The target is the KH-like domain of Der from Parvibaculum lavamentivorans, a GTPase involved in bacterial ribosome assembly.

Target sequence: ARVPTARLNRWMQEAVSRHQPPAAHGRPVNLKYISQVKSRPPTFAVFSSRADDVPTSYRRYLVNGLRETFDLPGVPIRLFMRKTH

The binder is a nanobody of 125 residues, starting as: QVQLQESGGGLVQPGGSLRLSCAASGLTISSYDMGWFRQAPGKEREFVAMIDSSGGLIDYADSVKGRFTISRDNGKNTVYLQMDSLKPEDTAVYYCAAVRYIRGDFEKPESWDSWGQGTQVTVSS

The site lies mostly on the target's strands, where basic K38, R78 and R82 mix with nonpolar V37, F47 and F80, joined by R2 from a loop. Numbering runs sequentially along each chain, without an antibody scheme. Every structure and outcome here comes from computation, and none has been confirmed by experiment.

Each mutant carries one or more swaps in the binder and is compared with the working design, the best so far, from which it is made.

Suppose we introduce E107D in CDR3. What happens to binding?

Result: Predicted binding decreases. E107 lies against the target's K38 and forms a salt bridge with it. Aspartate keeps the charge and the packing but loses the bridge, probably because it is one carbon shorter. The backbone hydrogen bond from binder R103 to target S35 also disappears.

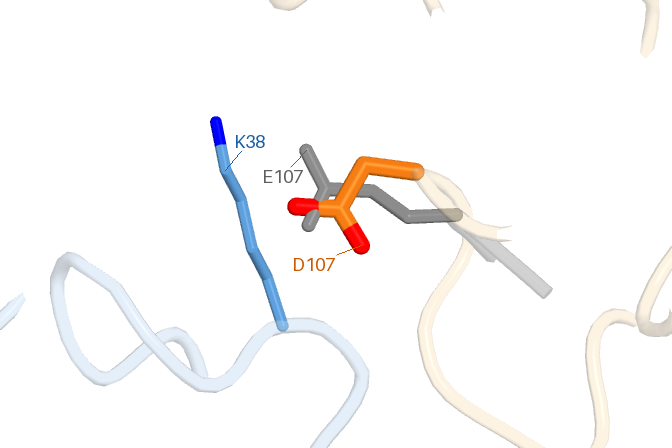
E107D beside target K38, with the old side chain gray, the new one orange and the target's residue blue. Only one of the repeated predictions is pictured each time, with dashes for its possible hydrogen bonds; some don't hold up in repeat predictions, and the text doesn't count them.

Would a mutant with Y101R and F106I, both in CDR3, be preferred over the working design?

Result: No, the working design is predicted to bind better. Y101 only grazes the target around F47 and R82, while F106 rests on target V37 and K38 and pairs its backbone with that of V37. The mutant cannot be placed reliably, and neither swap can be singled out.

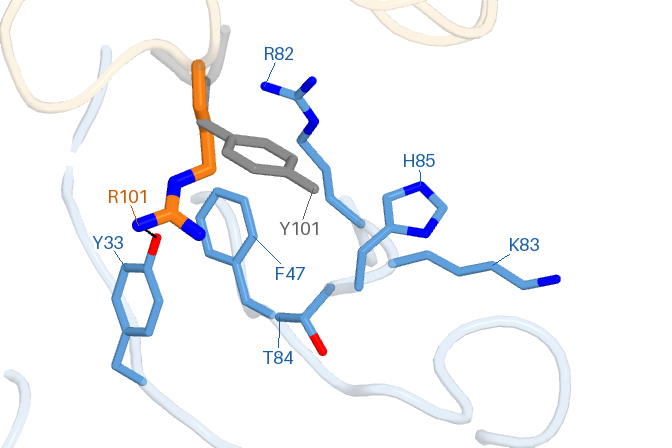
Y101R with target Y33, F47, R82 and H85.

If we introduce R100K and D105V in CDR3, does binding go down?

Result: Yes, it is predicted to drop sharply. R100 just brushes target H85, whereas D105 forms a salt bridge with target R2. Valine cannot supply that charge pair, which may contribute, but the swaps come together and there is no dependable pose to inspect.

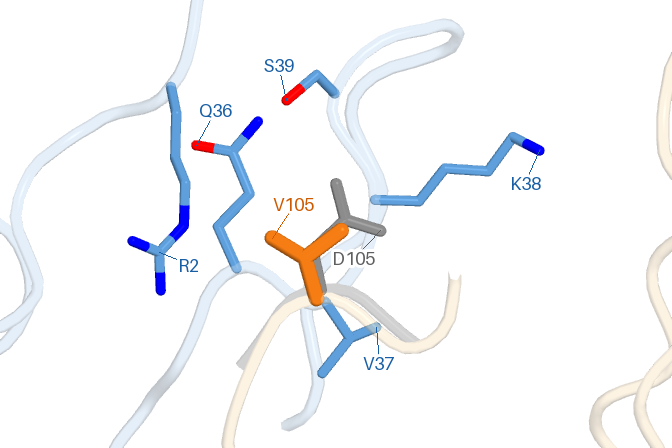
D105V with target R2 and Q36 through S39.

How should we categorise L57I in CDR2: affinity-enhancing, affinity-reducing or neutral?

Result: Strongly affinity-reducing, by prediction. L57 sits against the ring of target F80, and with isoleucine the binder's placement becomes uncertain. These side chains match in size and are both nonpolar, so shape may be what matters: isoleucine branches closer to the backbone.

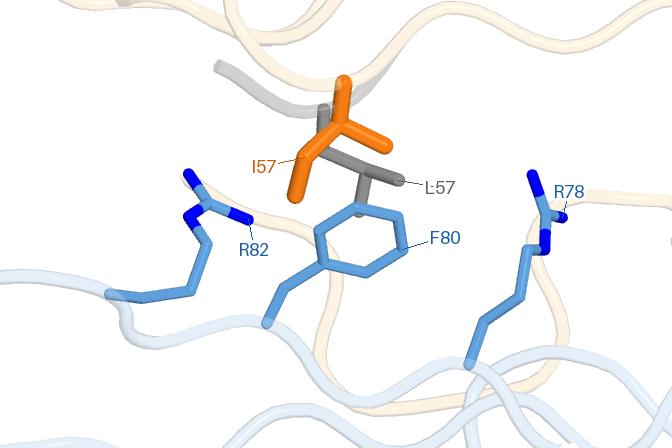
L57I with target R78, F80 and R82.

Would you expect Y101D with F106Y to destabilise the complex?

Result: Yes, the modelled complex is likely destabilised. D101 presses on target F47, which the tyrosine only skimmed, and Y106 keeps the backbone hydrogen bond to target V37 and the packing on V37 and K38. The contacts do not explain the loss, though a carboxylate against a nonpolar ring may be costly.

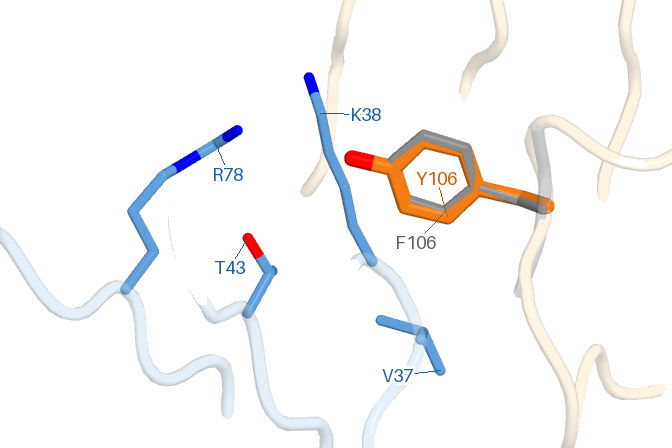
F106Y with target V37, K38, T43 and R78.

Now take D113S in CDR3. What happens to binding?

Result: Predicted binding increases, and this mutant becomes the working design. Neither aspartate nor serine keeps steady contact with the target here, so the contacts offer no explanation. An indirect effect on the loop's shape is possible.

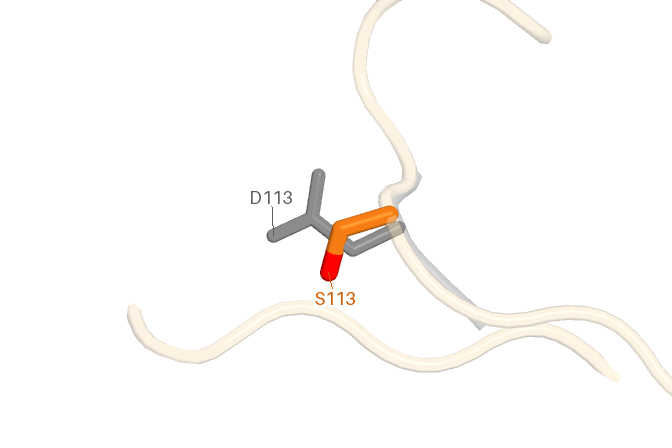
D113S, with no target residue close enough to be drawn.

Would D59E in CDR2 be preferred for engaging the target?

Result: No, the working design is expected to bind far better. D59 nestles against target K38 and forms salt bridges with K38 and R78. Glutamate has the same charge yet yields no trustworthy pose, suggesting that its extra length fits poorly between these partners.

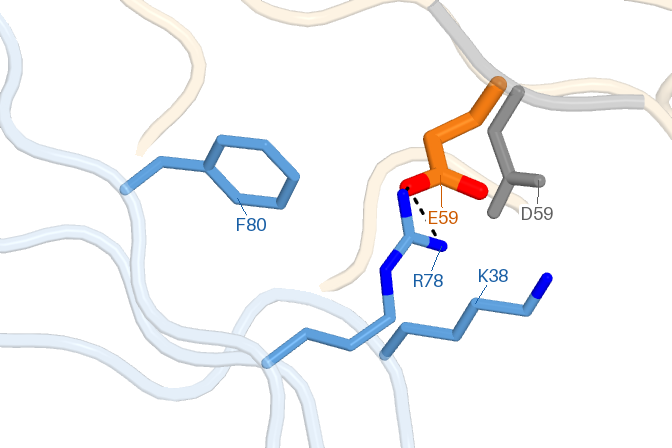
D59E with target K38, R78 and F80.

So if we introduce D105R, does binding go down?

Result: Yes, computed binding drops steeply. The salt bridge to target R2 gives way to a positive charge close to that same arginine. R105 does lie against target R2 and V37 and hydrogen-bonds to S39, but repulsion plausibly outweighs those gains.

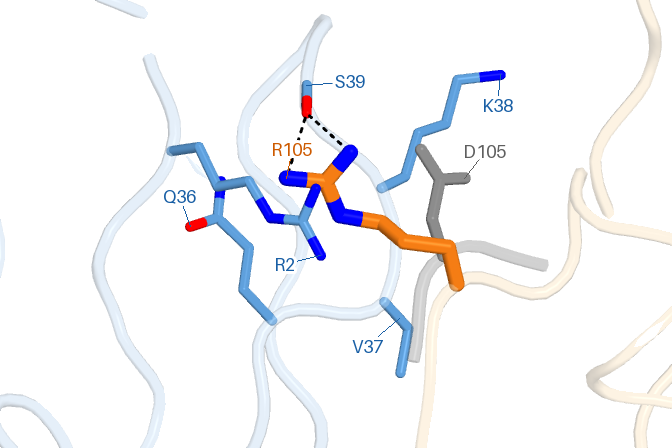
D105R with target R2 and Q36 through S39.

Is Y101F affinity-enhancing, affinity-reducing or neutral?

Result: It is predicted to reduce affinity. In the current working design, Y101 rests on target F47, whereas phenylalanine makes only glancing contact with F47 and R82. The swap removes just a hydroxyl, which may help seat the ring.

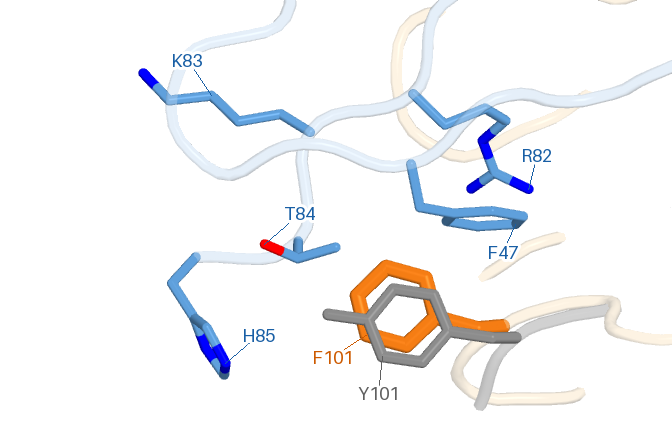
Y101F with target F47 and R82 through H85.

Would you expect F106Y alone to destabilise the complex?

Result: Yes, the prediction is a less stable complex. Tyrosine retains both the backbone pairing with target V37 and the packing against V37 and K38, so no lost contact accounts for it. Perhaps the added hydroxyl is poorly accommodated.

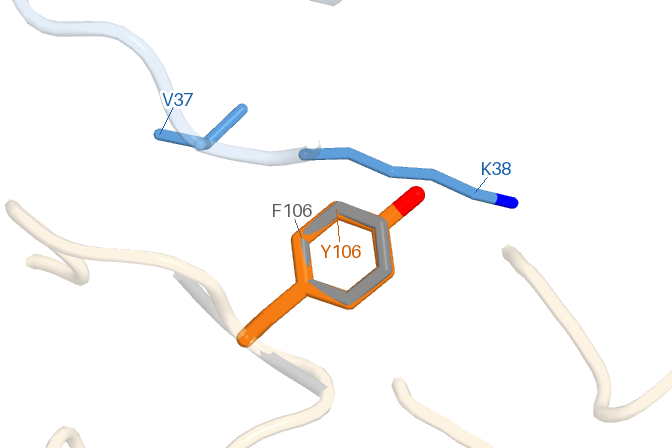
F106Y with target V37 and K38.

Suppose we combine G56S in CDR2 with F106L. What happens to binding?

Result: Predicted binding stays about the same, and the working design is kept. Serine, like glycine, scarcely reaches target F80. Leucine preserves the backbone bond to target V37 and the packing on V37 and K38, hinting that a ring is not essential here. Elsewhere, binder Y101 gains packing on target T84, while binder I102 and E107 lose theirs on target V37 and K38, respectively.

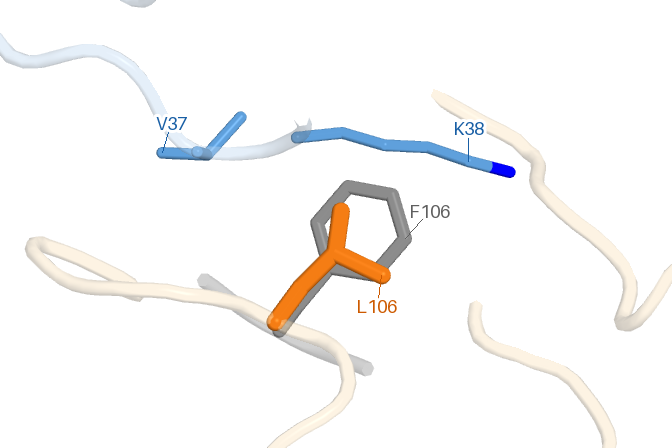
F106L with target V37 and K38.

Would D33W in CDR1, together with I58V in CDR2, be preferred over the working design?

Result: No, the working design is predicted to bind much better. The binder's D33 forms a salt bridge with target R82, and I58 only brushes target R78. No reliable pose emerges for the mutant. Trading a small acid for a bulky neutral ring is the likelier cause, although the pair cannot be separated.

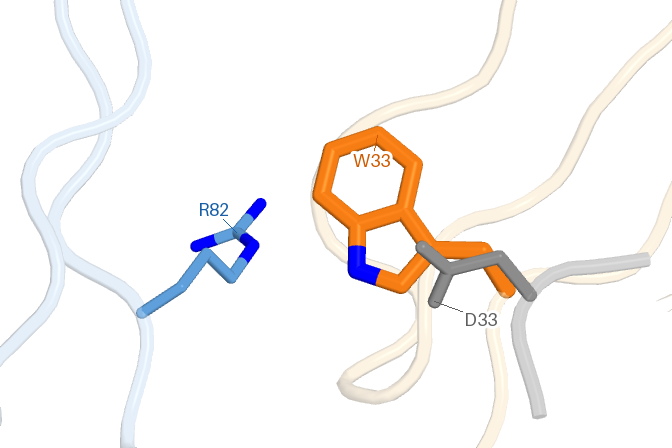
D33W with target R82.

If we introduce L57Y, does binding go down?

Result: Yes, predicted binding falls a long way. Where leucine fits against target F80, tyrosine leaves the complex without a convincing arrangement. Aromatic rings can stack, but this larger, more polar side chain seems not to suit the space.

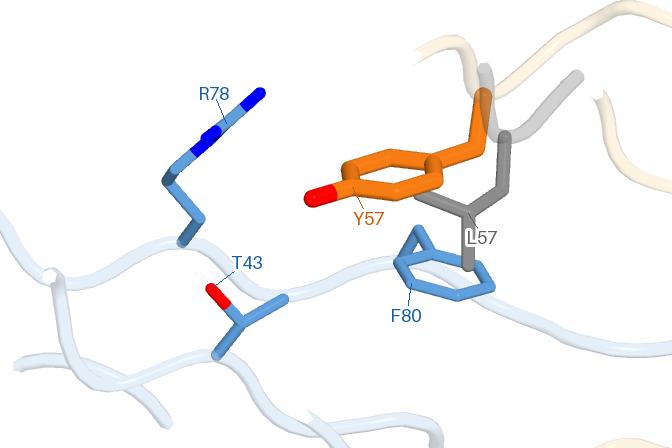
L57Y with target T43, R78 and F80.

How would you categorise the effect of E107D on affinity, now that the binder carries D113S?

Result: It is computed to be strongly affinity-reducing. Once again aspartate stays against target K38 but gives up the salt bridge. Seeing this in both backgrounds supports the idea that glutamate's reach matters.

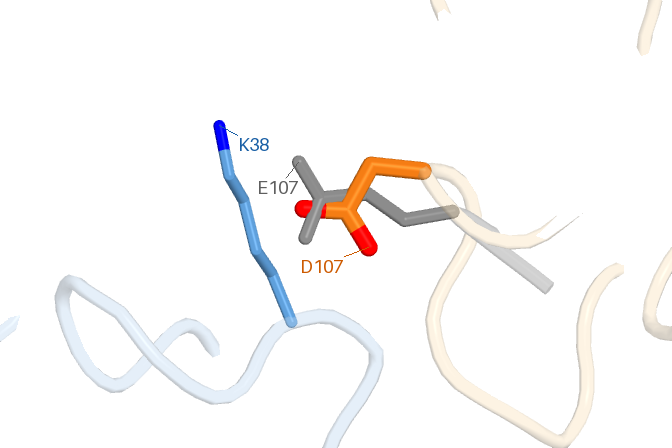
E107D with target K38.

Would you expect D52N in CDR2, paired with F106G, to destabilise the complex?

Result: Yes, the expected destabilisation is large. D52 lies against target R82 in a salt bridge, and asparagine lacks the charge for it. Glycine removes the side chain that covers target V37 and K38, and may loosen the backbone that pairs with V37. Either could matter, and the mutant's position is too uncertain to say more.

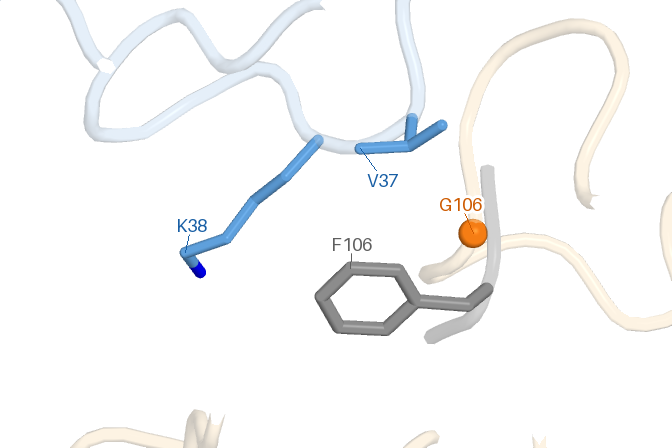
F106G with target V37 and K38.

What happens to binding if we introduce R103Q in CDR3?

Result: Modelled binding decreases. In the working design, R103 leans on the target's Y33 and hydrogen-bonds to it, besides making a backbone hydrogen bond to target S35. Glutamine keeps only the bond to S35, so losing the tyrosine contact is a plausible cause.

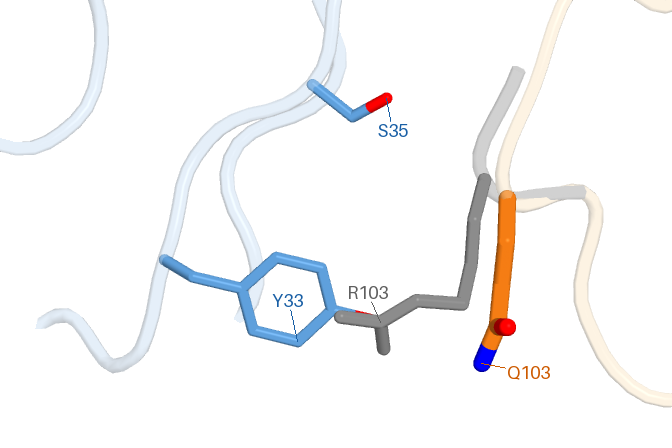
R103Q with target Y33 and S35.

Would R103K with D105S be preferred for engaging the target?

Result: No, the working design is computed to bind far better. Lysine stays positive but holds none of the arginine's contacts with target Y33 and S35. Serine gives up the salt bridge to target R2 and merely skims Q36 and V37. Both positions lose contacts with little in return, and both may contribute.

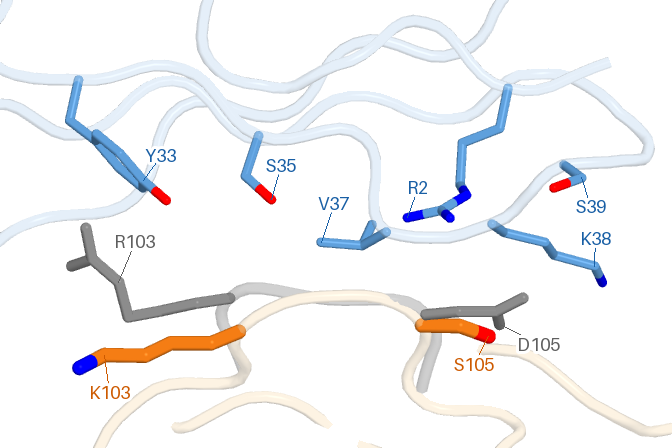
D105S and R103K with target R2, Y33, S35 and V37.

And if we introduce L57G, does binding go down?

Result: Yes, predicted binding drops heavily. Glycine has no side chain to lay against target F80, and the binder no longer settles into a clear position. Taken with the isoleucine and tyrosine mutants, this suggests that both leucine's size and its shape matter here.

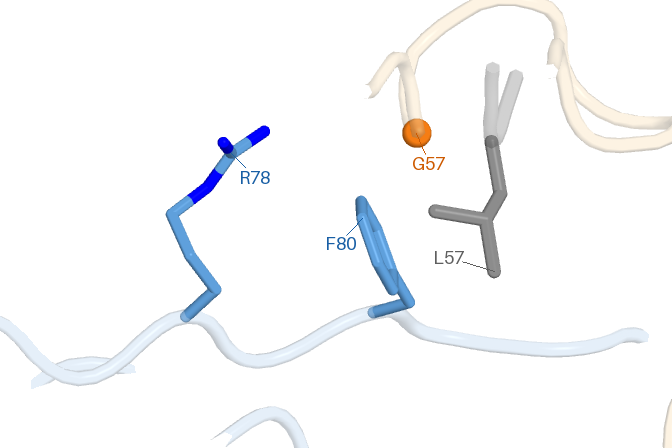
L57G with target R78 and F80.

Is Y101I with D105Y affinity-enhancing, affinity-reducing or neutral?

Result: It is predicted to enhance affinity, and both swaps enter the working design. I101 keeps the packing on target F47 and extends it to R82. Y105 gives up the salt bridge but spreads across target R2 and Q36 through S39. Broader packing may repay the lost charge pair, even though binder K108 now sits near the like charge of target R2. Neither swap can be credited alone.

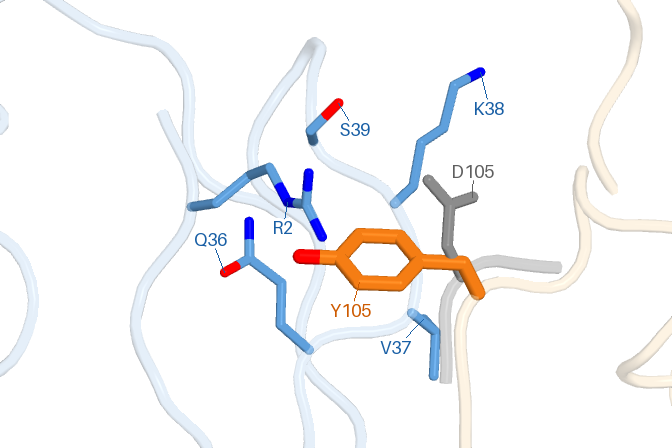
D105Y with target R2 and Q36 through S39.

The best design overall carries Y101I, D105Y and D113S. It is predicted to bind far better than the starting nanobody, with moderate confidence in its modelled interface.

Final sequence: QVQLQESGGGLVQPGGSLRLSCAASGLTISSYDMGWFRQAPGKEREFVAMIDSSGGLIDYADSVKGRFTISRDNGKNTVYLQMDSLKPEDTAVYYCAAVRIIRGYFEKPESWSSWGQGTQVTVSS

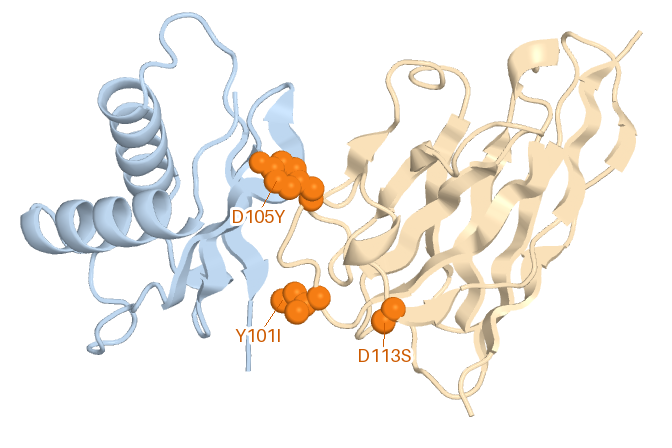
The whole final complex, with the target pale blue, the binder pale orange and the side chains from Y101I, D105Y and D113S as orange spheres.

So what does this target want from a binder? The predictions favor acids of suitable length facing its basic residues: binder D33 and D52 at target R82, binder D59 at target K38 and R78, and binder E107 at target K38. Charge alone seems insufficient, since both lengthening D59 and shortening E107 lower predicted binding.

They also favor well-fitted packing. That means leucine at binder position 57 against target F80, isoleucine at 102 against target V37, and phenylalanine, or perhaps leucine, at 106, where the backbone pairs with target V37. Arginine is preferred at binder position 103, beside target Y33 and S35. Binder I101 and Y105 are favored as a pair, the first on target F47 and R82, the second across target R2 and Q36 through S39. Serine at 113 helps for reasons the contacts do not show.

The predictions argue against replacing the binder's L57, removing or resizing the acids that face the target's strands, adding a hydroxyl at position 106, or putting a positive charge at 105 beside target R2. Small neutral residues at 105 also look unpromising, although they appear only alongside other swaps.